# Substitutions in a minibinder against a DUF2634 domain-containing protein

The starting design is a helical minibinder of 66 residues, set against a DUF2634 domain-containing protein from Bacillota. The target sequence may represent a single domain.

Target: MADIFGVDIAQTDVQDWGTTSQGDLALVAGVDNLHQALERRWATPYGALFYAPDYGNTIFDMLSEPITPDWIERAIVAARSCILADPRVADVQVTVTPFPEKRIVHFLNKWVAVDGSSGQFTGQVTVGV

Starting design: SEEPQRLNLNPMADHFNTLSLKERKKFVEKYWEMFKDEIRKFEDNPEIRKLLEEMERLAKEIKAEQ

Folding the sequences together gives this model.
């Protein structure tokens, strides 16, 4: 933590266009960038990016299945796995709420970054039949 | 159109931002020549412009190191 804020300036001052205490563009972007990145990652089907084959959310492979208690547990795992794959994320709590009459499943994703900052976002998917 | 959707440049930028400097250089070594013309088509988008500028800078650094 202290290394990020009072970071070894020598590294960032040598090559980085920021010339800040950060040596990495992602670190300079801060928590607002992380929030946006996590939302996009969640909304991207797993494997959709051939240059980043482990990027994305596996929930999109489950949309033809019936909503069962097992499905809900696997949906939680999918969202957690997706969000935890970002190395800046320390933890995530996912709440999945089905609305069967509308064939909608709602996700509430509460994440905590490695520096202790936190945020949340929602998403939903439509499940067939 | 097909090519912008195929690369999904906003997620690409987000992914690139999670990479360490070493990983970014490897990404550029592998993909810059393949992607540069497509990325340039969307340089009016600020996030894509940032991606483009950093990849170009790293491509030059890699060439100078070799």
């Amino acid at each position: 933590m202290a290394d990020i804020f009072g970071v070894d300036i020598a590294q960032t001052d040598v090559q980085d266009w920021g010339t800040t205490s950060q040596g990495d563009l992602a670190l300079v972007a801060g928590v607002d960038n992380l929030h946006q990145a996590l939302e996009r990652r969640w909304a991207t089907p797993y494997g959709a990016l051939f240059y980043a084959p482990d990027y994305g959310n596996t929930i999109f492979d489950m949309l033809s299945e019936p909503i069962t208690p097992d499905w809900i547990e696997r949906a939680i795992v999918a969202a957690r796995s997706c969000i935890l794959a970002d190395p800046r994320v320390a933890d995530v709590q996912v709440t999945v709420t089905p609305f069967p009459e509308k064939r909608i499943v709602h996700f509430l994703n509460k994440w905590v970054a490695v520096d202790g900052s936190s945020g949340q976002f929602t998403g939903q998917v439509t499940v067939g039949v | 159109s097909e090519e912008p959707q195929r690369l999904n440049l906003n997620p690409m930028a987000d992914h690139f931002n999670t990479l360490s400097l070493k990983e970014r250089k490897k990404f550029v070594e592998k993909y810059w020549e393949m992607f540069k013309d497509e990325i340039r088509k969307f340089e009016d988008n600020p996030e894509i412009r940032k991606l483009l500028e950093e990849m170009e800078r790293l491509a030059k650094e890699i060439k100078a190191e070799q």

Residues belong to the binder unless marked as the target's. Helix 1 supplies most of the interface. L7, N8, P11, M12 and H15 lie along the target loop spanning L49 to Y55, N10 and D14 meet the target helix bearing A37 and R40, and T18 reaches target D86 and P87. From helix 2, F27, Y31 and F35 gather around target Y51, while E47 of helix 3 forms a salt bridge with target R40.

All structures and outcomes here are predicted rather than measured. Each variant is made from, and compared with, the best design so far, called the template.

## H15→Y + Y31→V

This variant ranks lower than the starting design. In the template, H15 rests against target A52 and Y55, and Y31 against target Y51. The variant cannot be placed reliably, so crowding at position 15 and loss of the ring at 31 both remain possible causes.

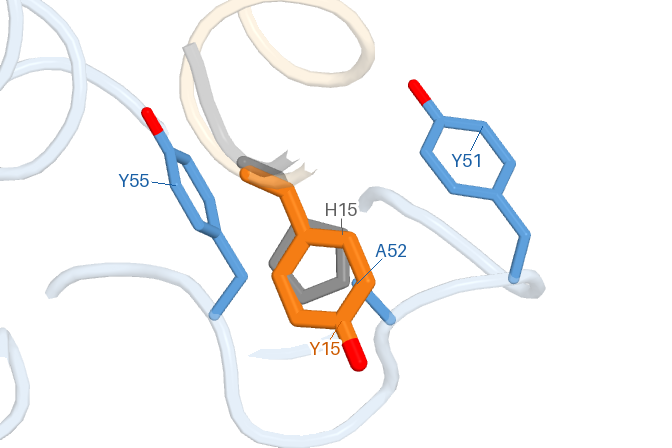
H15→Y overlaid on the template's pose near target Y51, A52 and Y55, with the old side chain gray, the new one orange and target residues blue. Only one of the repeated predictions is pictured each time, with dashes for its possible hydrogen bonds; the description keeps to bonds found in a majority of the models.

## M12→R

Arginine at position 12 ranks far lower. M12 of helix 1 lies against target Y51, and its replacement leaves no dependable pose. A charged group is probably a poor substitute for methionine's nonpolar surface beside this ring.

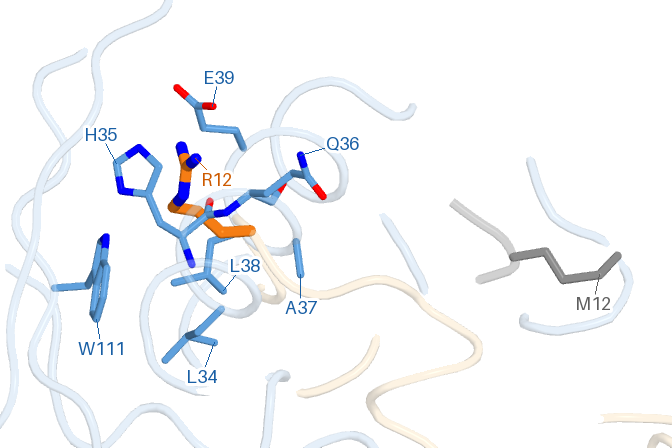
M12→R overlaid on the template's pose, with target L34 to E39 and W111.

## D14→L

The ranking falls sharply with D14→L. The aspartate touches target A37 and forms a salt bridge with target R40. Leucine cannot pair with that charge, which may explain why the variant's placement is uncertain.

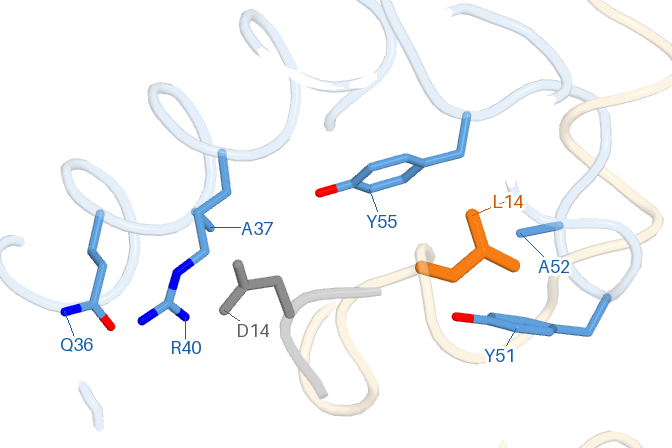
D14→L overlaid on the template's pose near target A37, R40 and Y55.

## P11→Q + R24→V

Together these substitutions rank far lower. P11 sits against target L49 and Y55, whereas R24 of helix 2 has no consistent target partner. A polar amide may suit the proline's nonpolar site badly, but no reliable complex emerges and neither change is isolated.

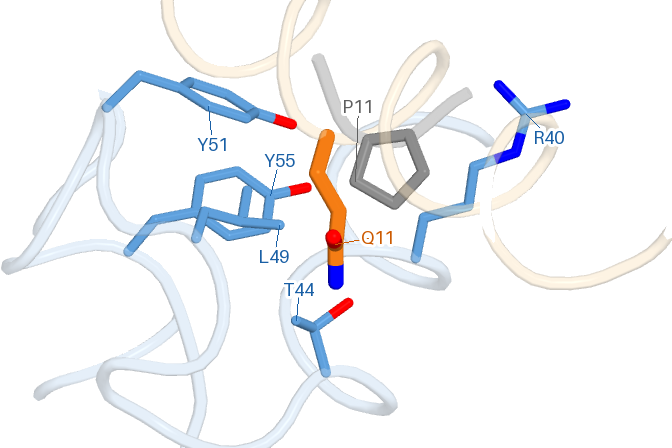
P11→Q overlaid on the template's pose near target T44, L49 and Y55.

## D14→E

Glutamate at position 14 ranks far below the template. It retains the charge that pairs with target R40, yet yields no trustworthy pose. The site beside target A37 therefore seems sensitive to side-chain length as well as charge.

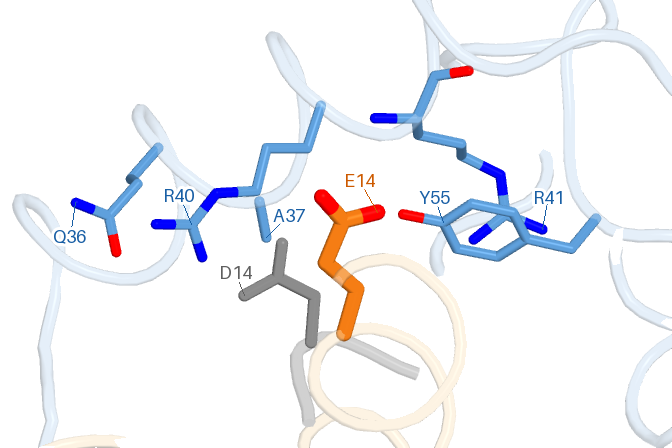
D14→E overlaid on the template's pose near target A37, R40 and R41.

## F35→P + E54→R

This pair ranks much lower. F35 contacts target F50 and Y51, while E54 of helix 3 makes no lasting contact. The variant's position is unresolved. Proline removes an aromatic ring and may distort helix 2, although the charge reversal could also contribute.

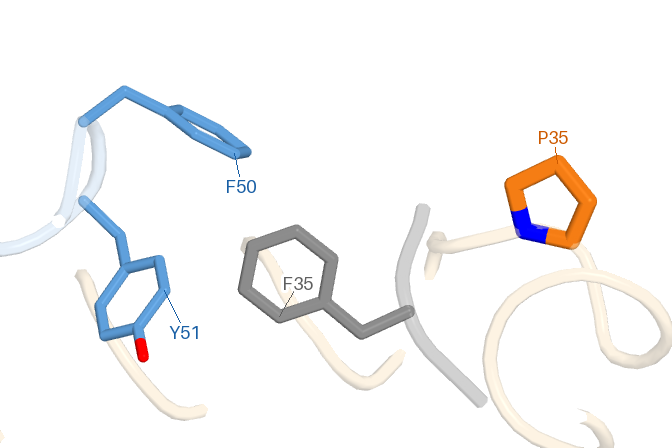
F35→P overlaid on the template's pose beside target F50 and Y51.

## L58→A

L58→A leaves the ranking about level. Neither side chain at this helix 3 position engages the target consistently, which fits the neutral result despite a shift in pose. The starting design remains the template.

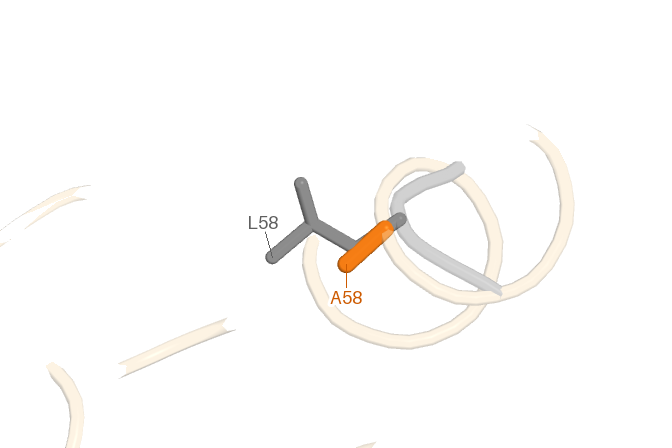
L58→A, with the old binder overlaid on the new pose and no target residue close enough to draw.

## N8→V

With valine at position 8, the design ranks far higher. This helix 1 position keeps its backbone hydrogen bond to target Y51 but gives up its contact with target L49. The binder shifts, bringing M34 against target F50. The gain may come from this reseating, since valine itself acquires no new partner. The variant becomes the template.

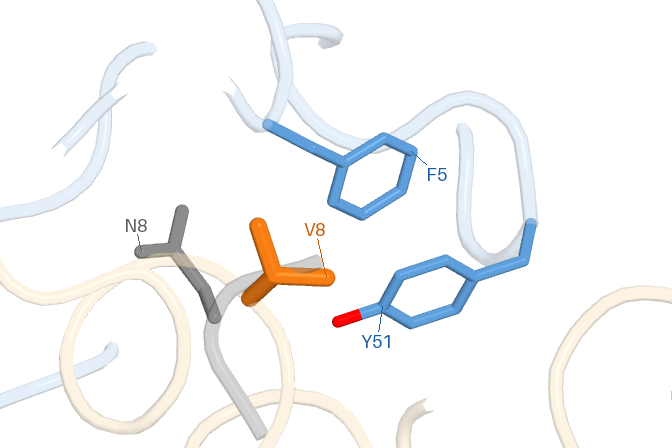
N8→V near target F5 and Y51, with the old binder overlaid on the new pose.

## N10→L + K50→A

The double substitution ranks higher. The pose moves, and L10 lies against target R40 as N10 did; position 50 of helix 3 has no regular contact before or after. Leucine may better match the aliphatic stretch of the arginine, but the credit cannot be assigned to either change. Both join V8 in the template.

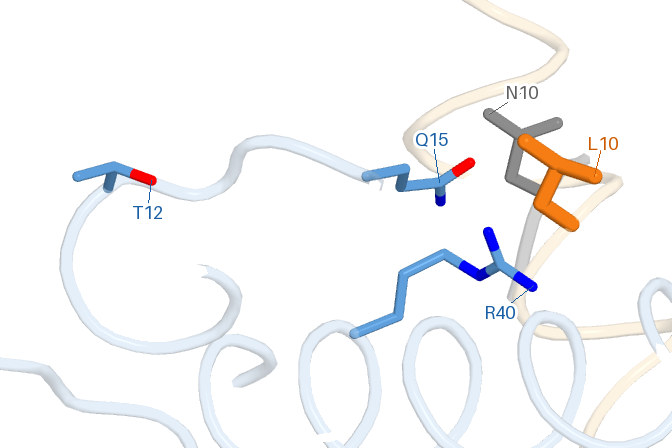
N10→L with target T12, Q15 and R40.

## V8→N

Restoring asparagine makes little difference to the ranking. N8 keeps the backbone hydrogen bond to target Y51 and regains target L49. As the binder moves, H15 meets target Y55, D14 loses its hydrogen bond and packing there, and M12 loses its backbone bond to target Y51. Valine's earlier advantage thus appears to depend on the surrounding sequence. The template keeps V8.

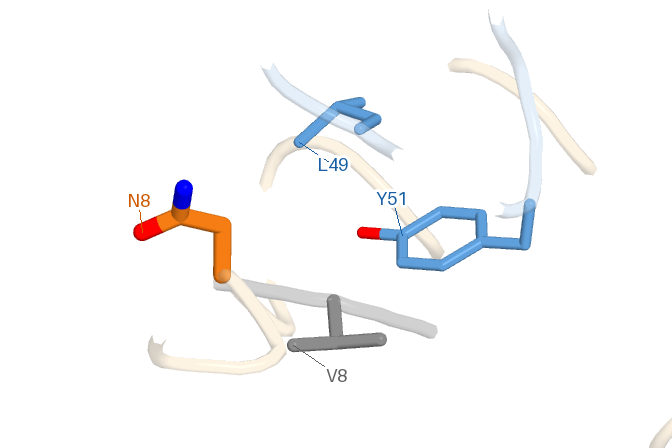
V8→N with target L49 and Y51.

## F27→H + E29→R

These helix 2 substitutions rank lower. In a shifted pose, H27 still touches target Y51, and position 29 still lacks a stable partner. The smaller, more polar ring may cover the tyrosine less well, though an effect of the charge reversal cannot be excluded.

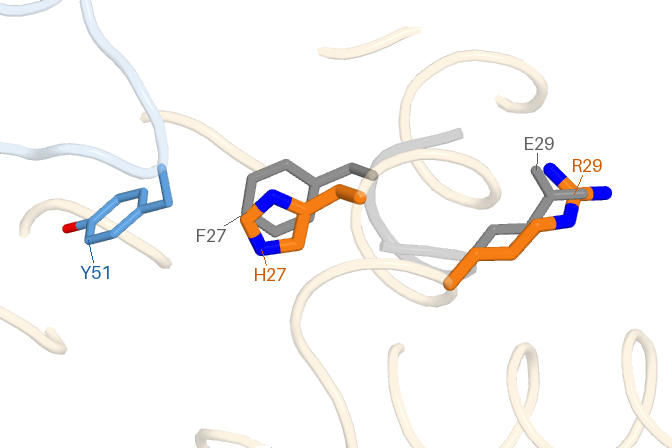
F27→H + E29→R with target Y51.

## P11→D

Aspartate at position 11 ranks far lower. It retains proline's contacts with target L49 and Y55 and adds hydrogen bonds to target T44 and Y55. H15 also reaches target Y55, but D14 loses its hydrogen bond to that residue, and E47 its bond to target N33. The new bonds probably fail to repay the cost of taking a carboxylate out of water into a largely nonpolar site.

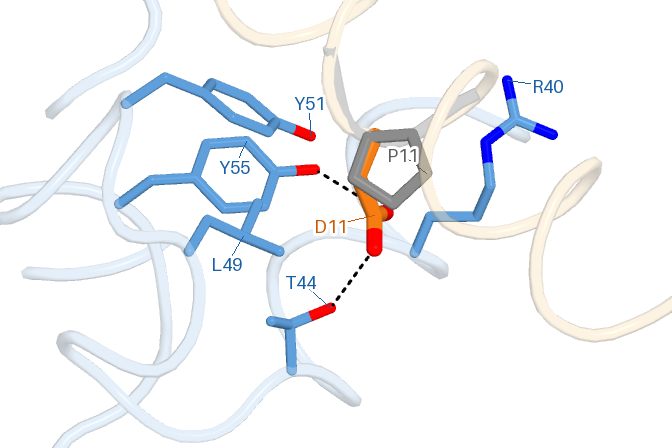
P11→D near target T44, L49 and Y55, with the old binder overlaid on the new pose.

## P11→L

Leucine at the same position ranks higher. It holds target L49 and Y55 and extends to target R40. In the adjusted pose, V8 settles against target Y51 and H15 against target Y55, while D14 loses its hydrogen bond to the latter. A larger nonpolar side chain plausibly fills this site better, consistent with the poor showing of the glutamine and aspartate variants. L11 is carried into the template.

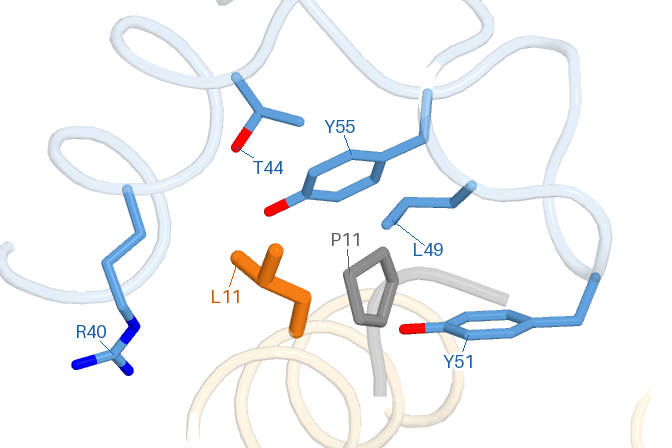
P11→L with target R40, L49 and Y55.

## Y31→D

A steep drop in rank follows Y31→D. The tyrosine lies against target F50 and Y51, whereas aspartate only grazes the latter as the binder moves. The likely cost is lost aromatic packing, compounded by a charge near the rings.

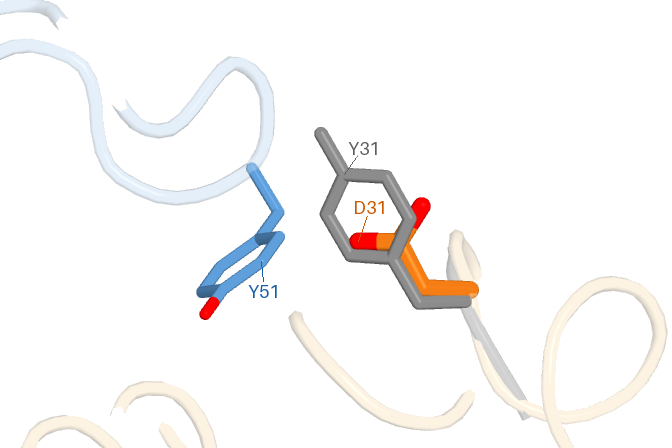
Y31→D near target Y51, with the old binder overlaid on the new pose.

## D14→E on the current template

In this background, D14→E again ranks far lower. Glutamate preserves the contact with target A37 and the salt bridge to target R40, leans on that arginine, and exchanges packing against target Y55 for a hydrogen bond. These contacts do not explain the drop, although the longer chain may force a less favorable seating of helix 1.

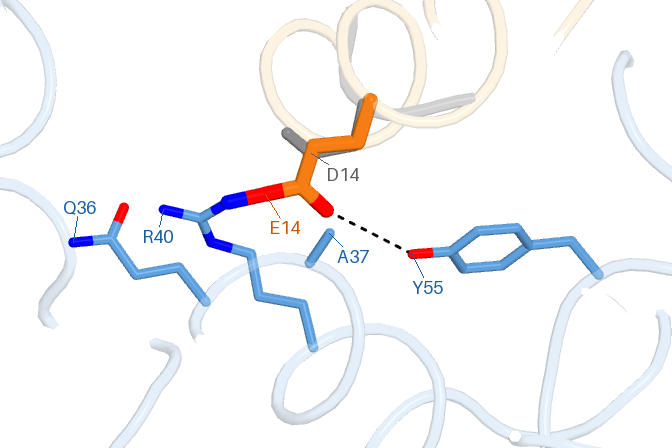
D14→E near target A37, R40 and Y55, with the old binder overlaid on the new pose.

## M12→E

The M12→E variant ranks much lower. Methionine provides both packing and a backbone hydrogen bond to target Y51, and with glutamate no convincing complex forms. Since both charges fare badly here, the position probably needs a nonpolar side chain.

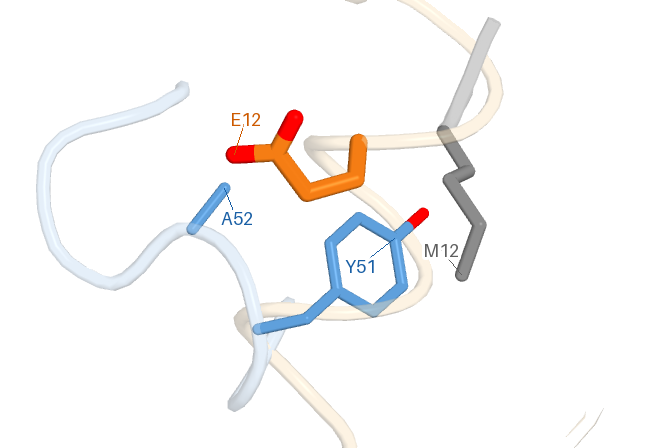
M12→E overlaid on the template's pose beside target Y51 and A52.

## Y31→F

Phenylalanine ranks about even with tyrosine at position 31. Contacts with target F50 and Y51 survive a change in pose. Taken with the aspartate result, this suggests that the ring matters and the hydroxyl is dispensable. The template retains Y31.

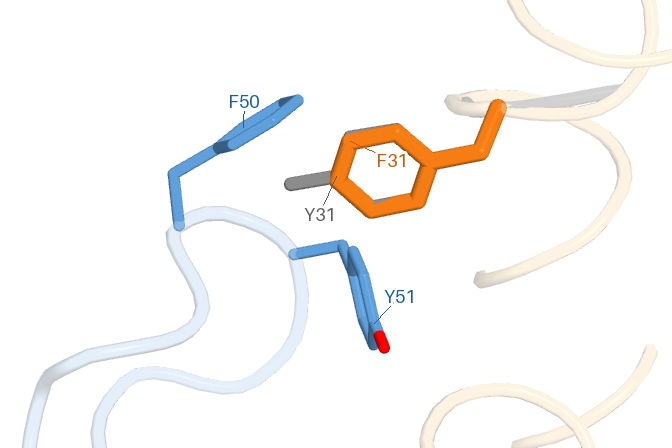
Y31→F near target F50 and Y51, with the old binder overlaid on the new pose.

## L19→N

L19→N sends the ranking far lower. The pose changes, but neither residue has a persistent target contact to account for the result. Leucine, in the loop between helices 1 and 2, may help hold those helices in place.

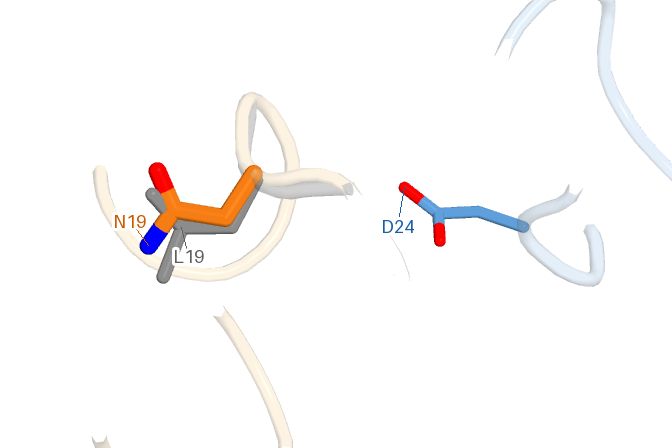
L19→N with target D24, the old binder overlaid on the new pose.

## N17→R + A50→D

The ranking is essentially unchanged by this pair. N17 of helix 1 only brushes target R88; in the shifted pose, R17 lies against it and hydrogen-bonds to target N33. Repulsion between the arginines may offset the added contact. Position 50 still has no regular partner, and neither substitution is kept.

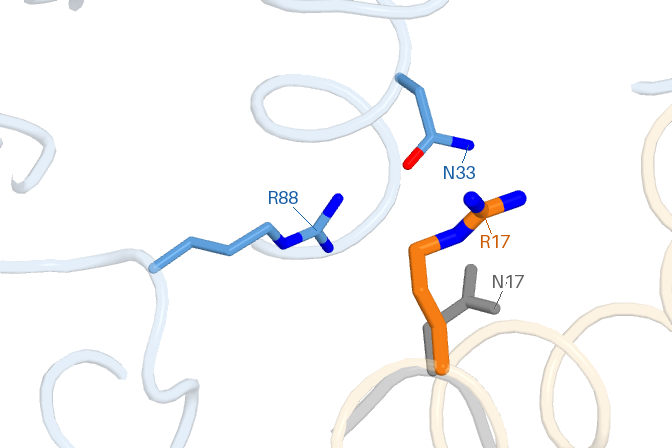
N17→R near target N33 and R88, with the old binder overlaid on the new pose.

## N8→V + N10→L + P11→L + K50→A

The best design overall carries these four substitutions. It ranks far higher than the starting design, and its interface is predicted with confidence.

Final design: SEEPQRLVLLLMADHFNTLSLKERKKFVEKYWEMFKDEIRKFEDNPEIRALLEEMERLAKEIKAEQ

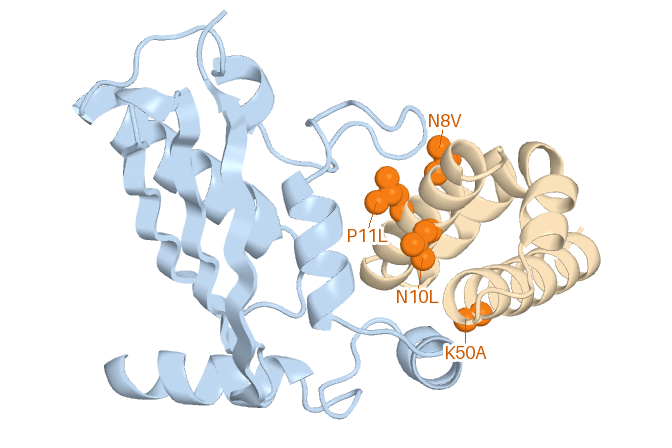
The final complex, with the target pale blue, the binder pale orange and side chains that differ from the start as orange spheres.

## What the target asks of a binder

The predictions favor nonpolar cover for the target loop from L49 to Y55. V8, M12, F27 and Y31 surround target Y51, with backbone hydrogen bonds from positions 8 and 12, while Y31, M34 and F35 cover target F50. Leucine is preferred at 11 and methionine at 12. Either tyrosine or phenylalanine serves at 31, and asparagine matches valine at 8 once L10 and A50 are present. H15 against target A52 and Y55, and T18 against target D86 and P87, extend the interface.

Around target R40, the favored arrangement combines packing from L10 and L11 with salt bridges from D14 and E47, and position 14 calls for the short aspartate over glutamate or leucine. The predictions disfavor an acidic side chain at 11 or 31, either charge at 12, and asparagine in place of the loop residue L19. Added hydrogen bonds do not by themselves improve predicted binding.